# Designing a nanobody against an Enterobacter ArsR family transcriptional regulator

Target sequence: MADPSRVKMLCALMDGRAWTATELSAVADVAASTASGHLSRLLDGKLIACLSQGRHRYYCLSGHDVAELVEQLMGLSWSRMVQR

Starting nanobody, numbered sequentially along the chain: DVQLVESGGGLVQPGGSLRLSCAASGRTSSIYAMGWFRQAPGKAREFVVAIDRDGDTYDAVSLEGRFTISRDNAKNTVYLQINSLRPEDTAVYYCASDSSRRGIPFNYYYNVDYWGQGTLVTVSS

Modelled complex:
Amino acid sequence: MADPSRVKMLCALMDGRAWTATELSAVADVAASTASGHLSRLLDGKLIACLSQGRHRYYCLSGHDVAELVEQLMGLSWSRMVQR
Amino acid sequence: DVQLVESGGGLVQPGGSLRLSCAASGRTSSIYAMGWFRQAPGKAREFVVAIDRDGDTYDAVSLEGRFTISRDNAKNTVYLQINSLRPEDTAVYYCASDSSRRGIPFNYYYNVDYWGQGTLVTVSS
């Protein structure tokens, strides 16, 4: 949770979108292999989930309670985004 | 408003198959996507599959492709085909609808606009 790159990935996911690993790698400014490692840790911790559509995989926050936790830690307003 | 009614739950043996239905009524023209969630006793509700207005399907990777969604637009009904049933698939299965057009359906749990009442699936020997 303290890793700056993982924090950036979680912040991106707060907008309520599902993101690809490539997009999250770009947002956190890390190599693809580094991003893959971070995503694996977040999946194991149940903070994010993985969806598939066709050949694509997307990552999103695992639930509303996780979004509220991240909002408290980062000062972001998840509720405003969901209602819009 | 939208009403969702699930049916098809019941008792099945491991290795069996089951097909659930969810009929939508009310303001169905507003629905962007429909899908299925499930909740096992003592566990959080989890996403299973979804289908959007364009017919694209979305699957939870953790469920290993054993769950297939299909849709009959004429009846405003979606179906969940569950194959190779395992005891851990025992849960209440909920139909859900999403009227938001914000990317991937439900955006996981956040964009469920309407829930069905749930239908119980029990897998036991």

All structures and effects described here come from computation, and none has been measured in an experiment.

## CDR2 and CDR3 along the target's strands

Step 1 changes T to K at position 57, Y to T at position 58 and F to Y at position 106, a combination predicted to be beneficial. In CDR2, Y58 lay against target Q53, whereas the smaller T58 hydrogen bonds to it and also packs against target L51. Threonine's hydroxyl and methyl groups plausibly suit this pairing of polar and greasy neighbours, though the three mutations share the credit. K57 remains peripheral, and Y106 in CDR3 only grazes the target. This variant becomes the parent sequence, on which further mutations are made.

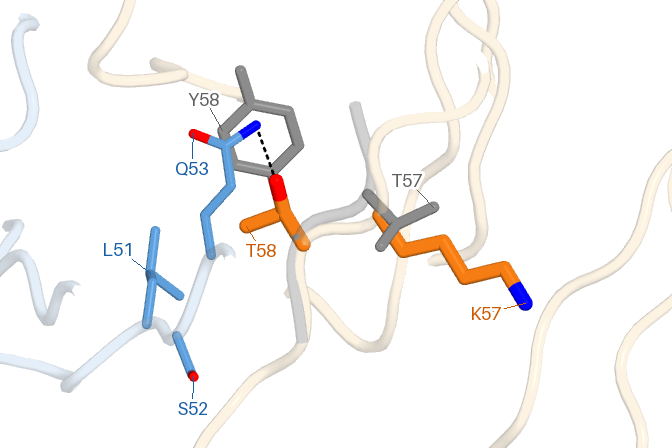
Y to T at position 58 and T to K at position 57, with old side chains in gray, new ones in orange and target L51, S52 and Q53 in blue. Dashes in these pictures mark polar contacts in a single prediction; the description keeps to bonds found in a majority of the models.

In step 2, T to A at position 58, Y to M at position 106 and Y to N at position 108 are predicted to be deleterious and are discarded. No reliable binding geometry emerges, so the new contacts are unknown. Alanine cannot make T58's hydrogen bond, and asparagine lacks the ring that Y108 rested on target L51; either loss could matter.

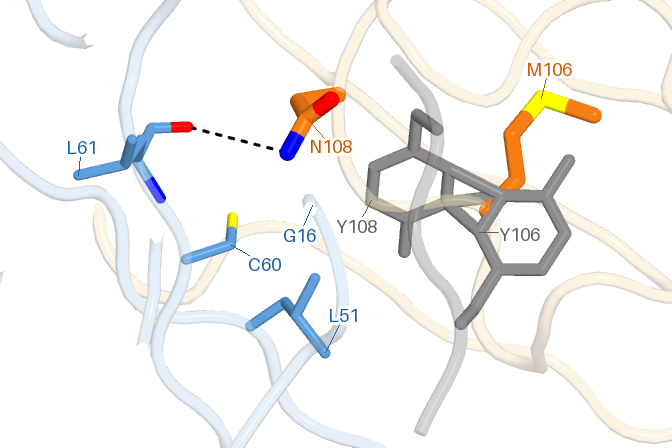
Y to N at position 108 and Y to M at position 106, with target G16, L51, C60 and L61.

Step 3, D to L at position 59, is predicted to be neutral, and the parent sequence stays. Both residues hydrogen bond to target S52 backbone to backbone, as paired strands do, which probably explains why the side chain matters little.

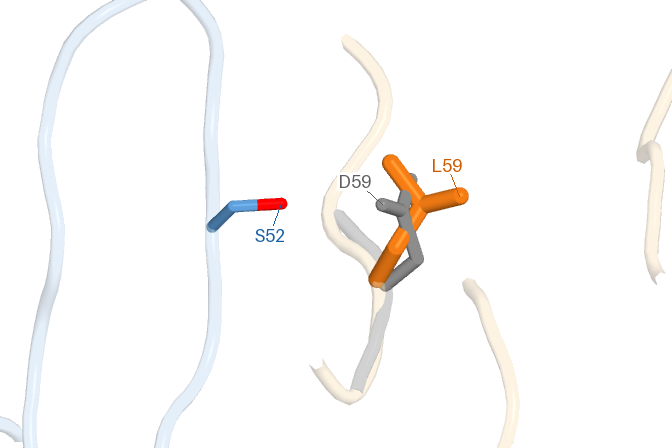
D to L at position 59, with target S52.

Step 4 combines M to I at position 34, I to V at position 104 and V to I at position 112. The predicted effect is neutral, and none is kept. Positions 34 (CDR1) and 112 (CDR3) have no lasting contact with the target. The shorter V104 loses its packing against target Q53, perhaps offset by binder N107 reaching target C60 and binder Y110 reaching target H64.

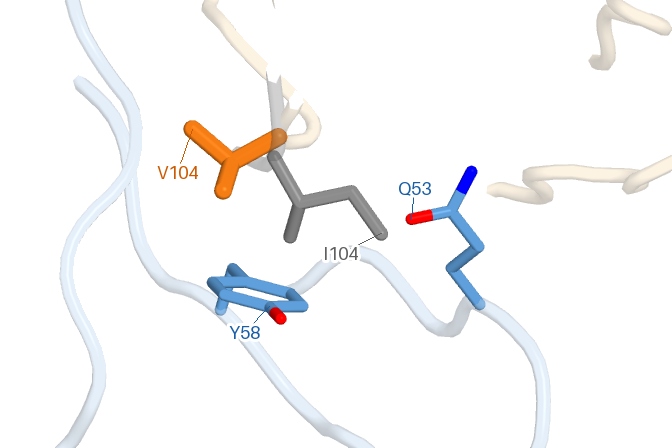
I to V at position 104, with target Q53 and Y58.

For step 5, D to P at position 56, T to D at position 58 and Y to L at position 108 are predicted to be strongly deleterious and are dropped. The complex cannot be modelled with confidence, so explanations are tentative. Proline may distort CDR2, aspartate would put a charge near the hydrophobic target L51, and leucine may not replace Y108's packing there.

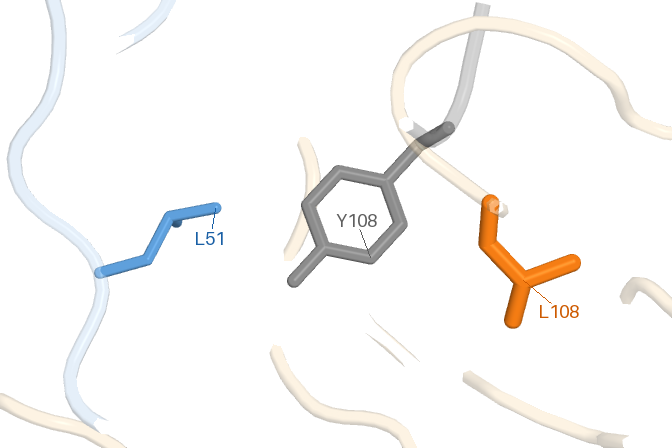
Y to L at position 108, with the variant laid onto the parent's pose beside target L51.

## CDR3 between the target's G16 loop and H64

Step 6 introduces D to E at position 52, D to N at position 56 and Y to L at position 110, together predicted to be beneficial. In CDR2, D52 had no stable contact, while the longer E52 reaches a hydrogen bond with target Q53; N56 stays marginal. Y110 lay against target G16, but L110 settles on target G63 and H64, at the start of a helix. Binder P105 also gains a backbone hydrogen bond with target A18, and binder N107 and Y109 add packing on target C60 and A49, respectively. The gain may therefore reflect a better seating of CDR3 as well as E52's reach. This is the new parent sequence.

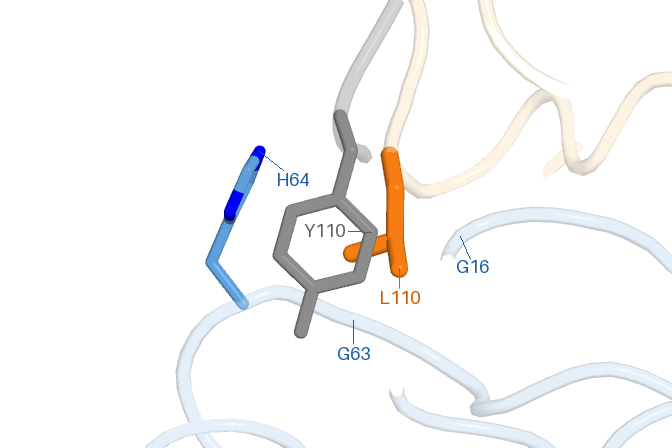
Y to L at position 110, with the old binder laid onto the new pose beside target G16, G63 and H64.

In step 7, K to T at position 57, T to Y at position 58 and Y to H at position 109 have a deleterious predicted effect and are rejected. Position 57 remains peripheral, and the tyrosine at 58 packs on target Q53 without threonine's hydrogen bond or its contact with target L51. Y109 spanned target A49, C60, S62 and G63. The smaller H109 finds a hydrogen bond to the backbone of target L61 but gives up A49 and C60, and binder L110 loses target G63. Lost packing in both loops is a likely cause.

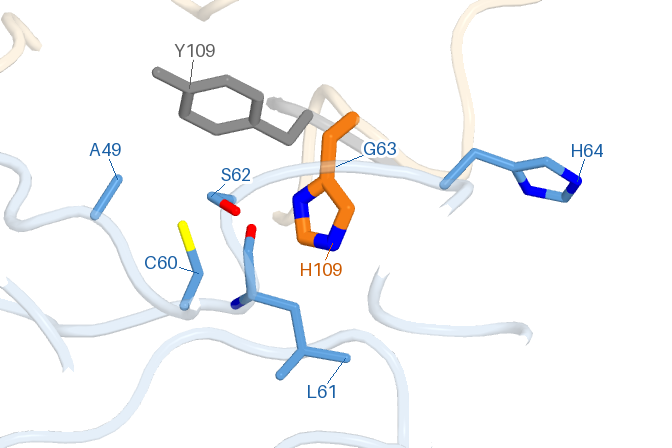
Y to H at position 109, with target A49, C60, L61, S62, G63 and H64.

Step 8 tries K to A at position 57, N to K at position 107 and Y to H at position 108. These are predicted to be deleterious, leaving the parent sequence in place. A57 is as peripheral as K57. K107 keeps N107's packing on target R17 and C60 and adds A18, while H108 leaves the edge of target L51 and Q53 to hydrogen bond with the backbone of target G16. However, binder P105 loses its hold on target A18 and Y58, and binder Y109 loses target A49. The new contacts may cost the loop its fit, and lysine's positive charge near target R17 could add to the penalty.

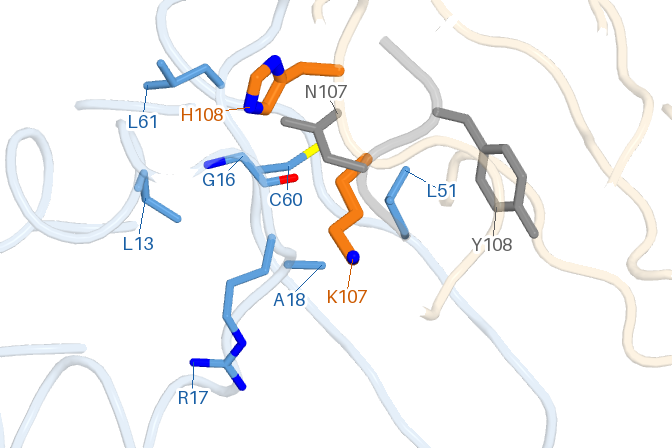
N to K at position 107 and Y to H at position 108, with target residues including G16, R17, A18, L51 and C60.

## CDR1 and the body of CDR3

Step 9 makes M to I at position 34 alone, which is predicted to be neutral and is not retained. Neither side chain engages the target, so this exchange of hydrophobic residues has little apparent bearing on the interface.

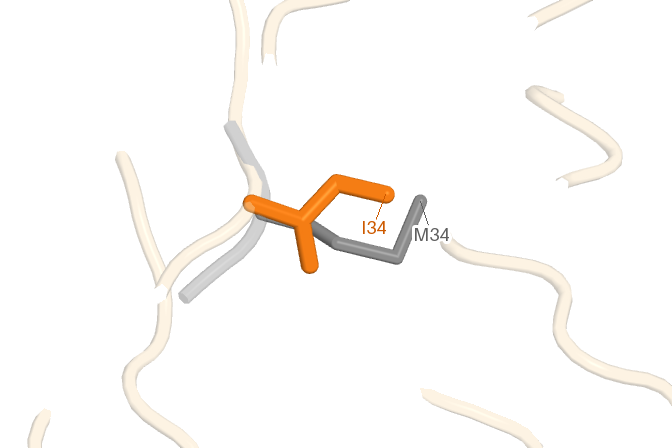
M to I at position 34, with no target residue near enough to be drawn.

Step 10 brings P to F at position 105, N to Q at position 107 and Y to V at position 109, a set predicted to be deleterious and discarded. F105 loses proline's backbone hydrogen bond with target A18 and its packing on target Y58. Q107 leaves target R17 and only brushes target C60, and V109 retains none of tyrosine's steady contacts. Much of CDR3's grip disappears, possibly because the loop needs proline's rigidity and tyrosine's broad ring.

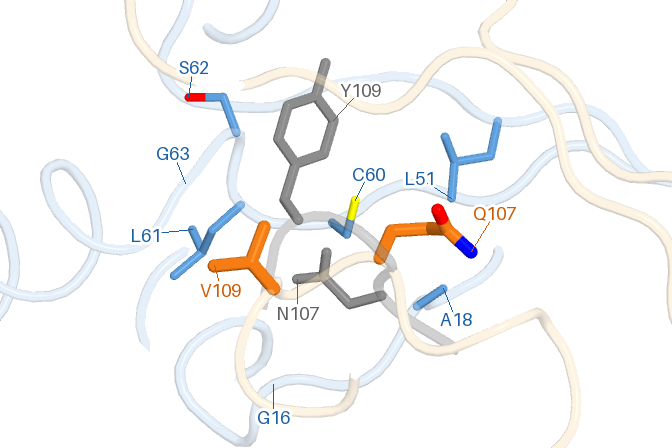
N to Q at position 107 and Y to V at position 109, with target residues including A18, C60, S62 and G63.

A lone G to K at position 103 in step 11 is predicted to be neutral, so glycine stays. G103 only skims target G16 and R17, and lysine makes no persistent contact, suggesting that this part of the loop contributes little directly.

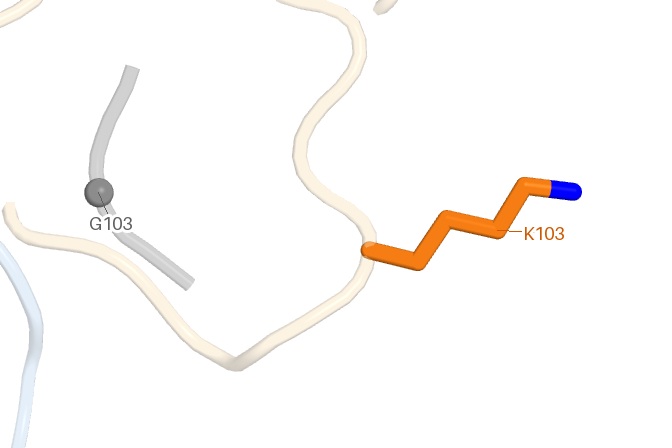
G to K at position 103, with the old binder laid onto the new pose and no target residue close enough to show.

Step 12, N to S at position 111, is predicted to be beneficial and is carried into the parent sequence. N111 hydrogen bonded to the backbone of target G16, whereas S111 has no steady contact, and binder N107 also loses its packing on target R17. The contacts do not explain the gain. A smaller side chain might ease the conformation of CDR3, but that is conjecture.

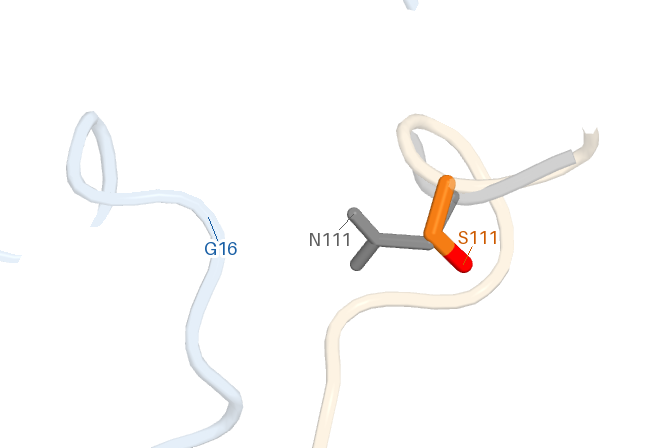
N to S at position 111, with target G16.

In step 13, D to I at position 98, S to A at position 99 and I to V at position 104 are together predicted to be beneficial, and all join the parent sequence. Positions 98 and 99, at the base of CDR3, stay clear of the target, and V104 grazes target R17 just as I104 did. Binder N107 gives up its backbone hydrogen bond and packing with target G16 and returns to target R17. With so little direct change, the more hydrophobic base may act by shaping the loop.

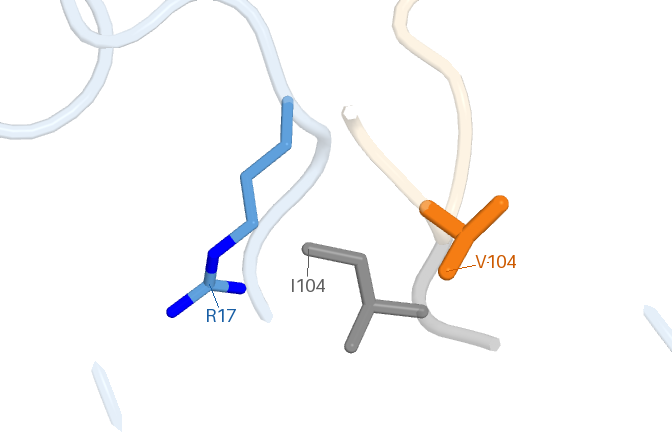
I to V at position 104, with target R17.

## Around target Q53, Y58 and S52

Step 14 makes T to Y at position 58, R to Y at position 101 and P to L at position 105. The result is predicted to be strongly deleterious and is set aside. Position 101 is out of contact either way. L105 preserves proline's contacts with target A18 and Y58 and adds packing on A18. In CDR2, the tyrosine at 58 loses target L51, and neither it nor binder E52 hydrogen bonds to target Q53. Those losses may outweigh the added CDR3 contacts, including those of binder N107 with target G16.

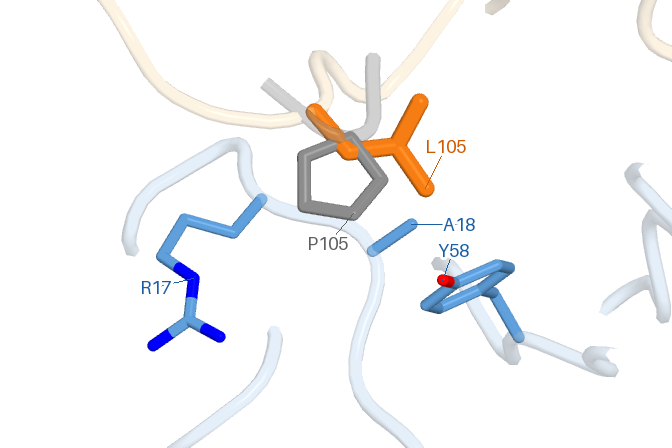
P to L at position 105, with target R17, A18 and Y58.

Step 15 combines N to Q at position 56, P to L at position 105 and Y to W at position 108, which are predicted to be strongly deleterious and are not kept. Q56 packs on target Q53, which N56 only grazed, and L105 adds packing on target A18 and Q53 to proline's contacts. W108 loses tyrosine's light touch on target L51. More telling may be binder N107, which loses its packing on target R17 and C60 and its hydrogen bond to the backbone of target L61. Bulkier neighbours could be displacing it.

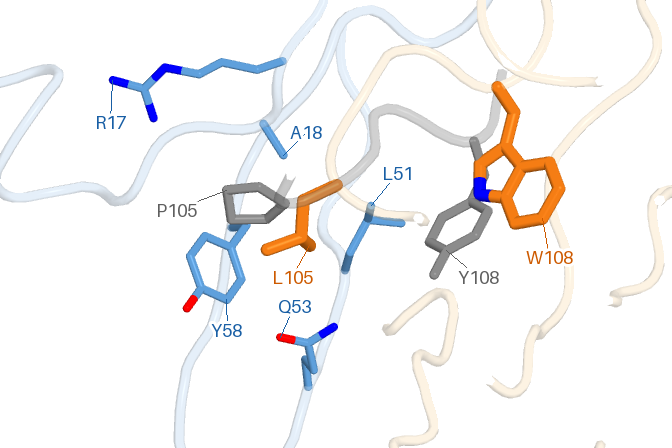
P to L at position 105 and Y to W at position 108, with target R17, A18, L51, Q53 and Y58.

With D to Y at position 59, step 16 is predicted to be neutral, and aspartate is retained. The backbone hydrogen bond with target S52 persists even with a large aromatic side chain.

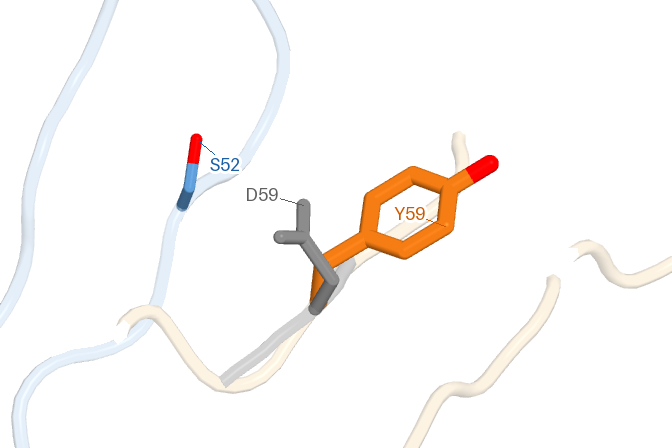
D to Y at position 59, with target S52.

Step 17 revisits D to L at position 59 in the current parent sequence; it is again predicted to be neutral and is not adopted. The pairing with target S52 is unchanged, supporting the idea that the main chain does the work here.

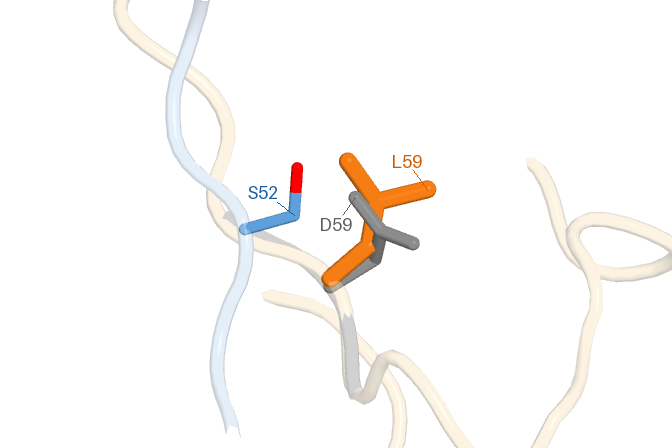
D to L at position 59, beside target S52.

## Position 110 and its partners near the helix

In step 18, N to D at position 56, T to Y at position 58 and L to Y at position 110 are predicted to be strongly deleterious, and the parent sequence stands. D56 moves into contact with target Q53. Y110 touches more than leucine did, adding target L61, A67 and a hydrogen bond to the backbone of target G63. Yet positions 52 and 58 both lose their hydrogen bonds to target Q53, position 58 trades target L51 for target Y58, and binder N107 loses its bond to target L61. Extra contact at the helix apparently cannot make up for these losses.

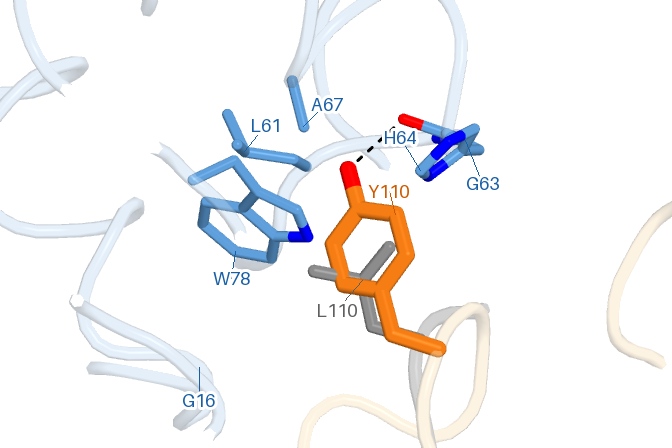
L to Y at position 110, with target residues including L61, G63, H64 and A67.

Step 19 changes G to L at position 103, Y to F at position 109 and L to H at position 110, with a strongly deleterious predicted effect, so none is kept. The nanobody shifts on the target. L103 makes no stable contact, F109 keeps only target G63, and H110 merely brushes target G16 and H64. Binder P105 loses its bond to target A18, and binder N107 swings from target R17 and L61 toward G16. Removing tyrosine's hydroxyl or making position 110 more polar may unseat the loop, but the effects cannot be separated.

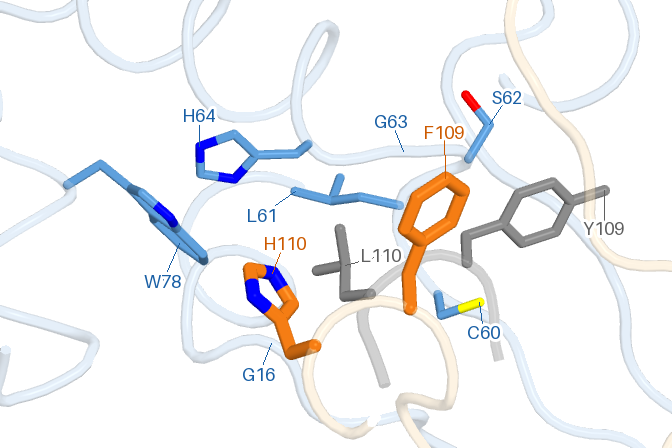
Y to F at position 109 and L to H at position 110, with target residues including G16, C60, S62, G63 and H64.

## The interface as a whole

The best design carries the mutations of steps 1, 6, 12 and 13. Its interface is modelled with confidence, and it is predicted to be far better than the starting nanobody.

Final sequence: DVQLVESGGGLVQPGGSLRLSCAASGRTSSIYAMGWFRQAPGKAREFVVAIERDGNKTDAVSLEGRFTISRDNAKNTVYLQINSLRPEDTAVYYCASIASRRGVPYNYYLSVDYWGQGTLVTVSS

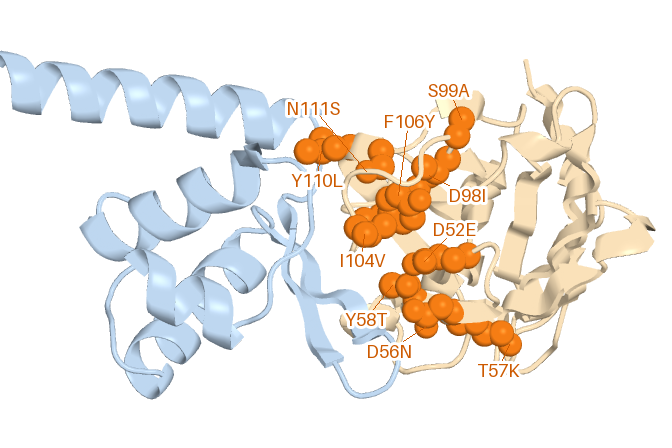
The whole final complex, with the target in pale blue, the binder in pale orange and side chains that differ from the start as orange spheres.

The predictions favor a binder that pairs with the target's C50 to Q53 strand. Binder D59 and framework V61 supply backbone hydrogen bonds, with position 59 tolerating leucine or tyrosine. V61 and framework F47, neither of which was varied, pack on target L51. Target Q53 appears best served by the long reach of binder E52 and the small, hydroxyl-bearing T58, which also touches target L51.

In CDR3, the predictions favor a rigid P105 against target A18 and Y58, a short amide at N107 by target R17, C60 and L61, a broad Y109 ring across target A49, C60, S62 and G63, and an aliphatic L110 on target G63 and H64. They also favor serine at 111 and the variant with I98 and A99, although these residues make no steady contact.

The changes to avoid are tyrosine, alanine or aspartate in place of T58, bulkier residues at 105 or 107, and replacement of Y108 or Y109. Each was tried only alongside other mutations, so individual blame is uncertain. Across these variants, added contacts are not predicted to help when they come at the expense of the hydrogen bonds to target Q53 or the seating of CDR3.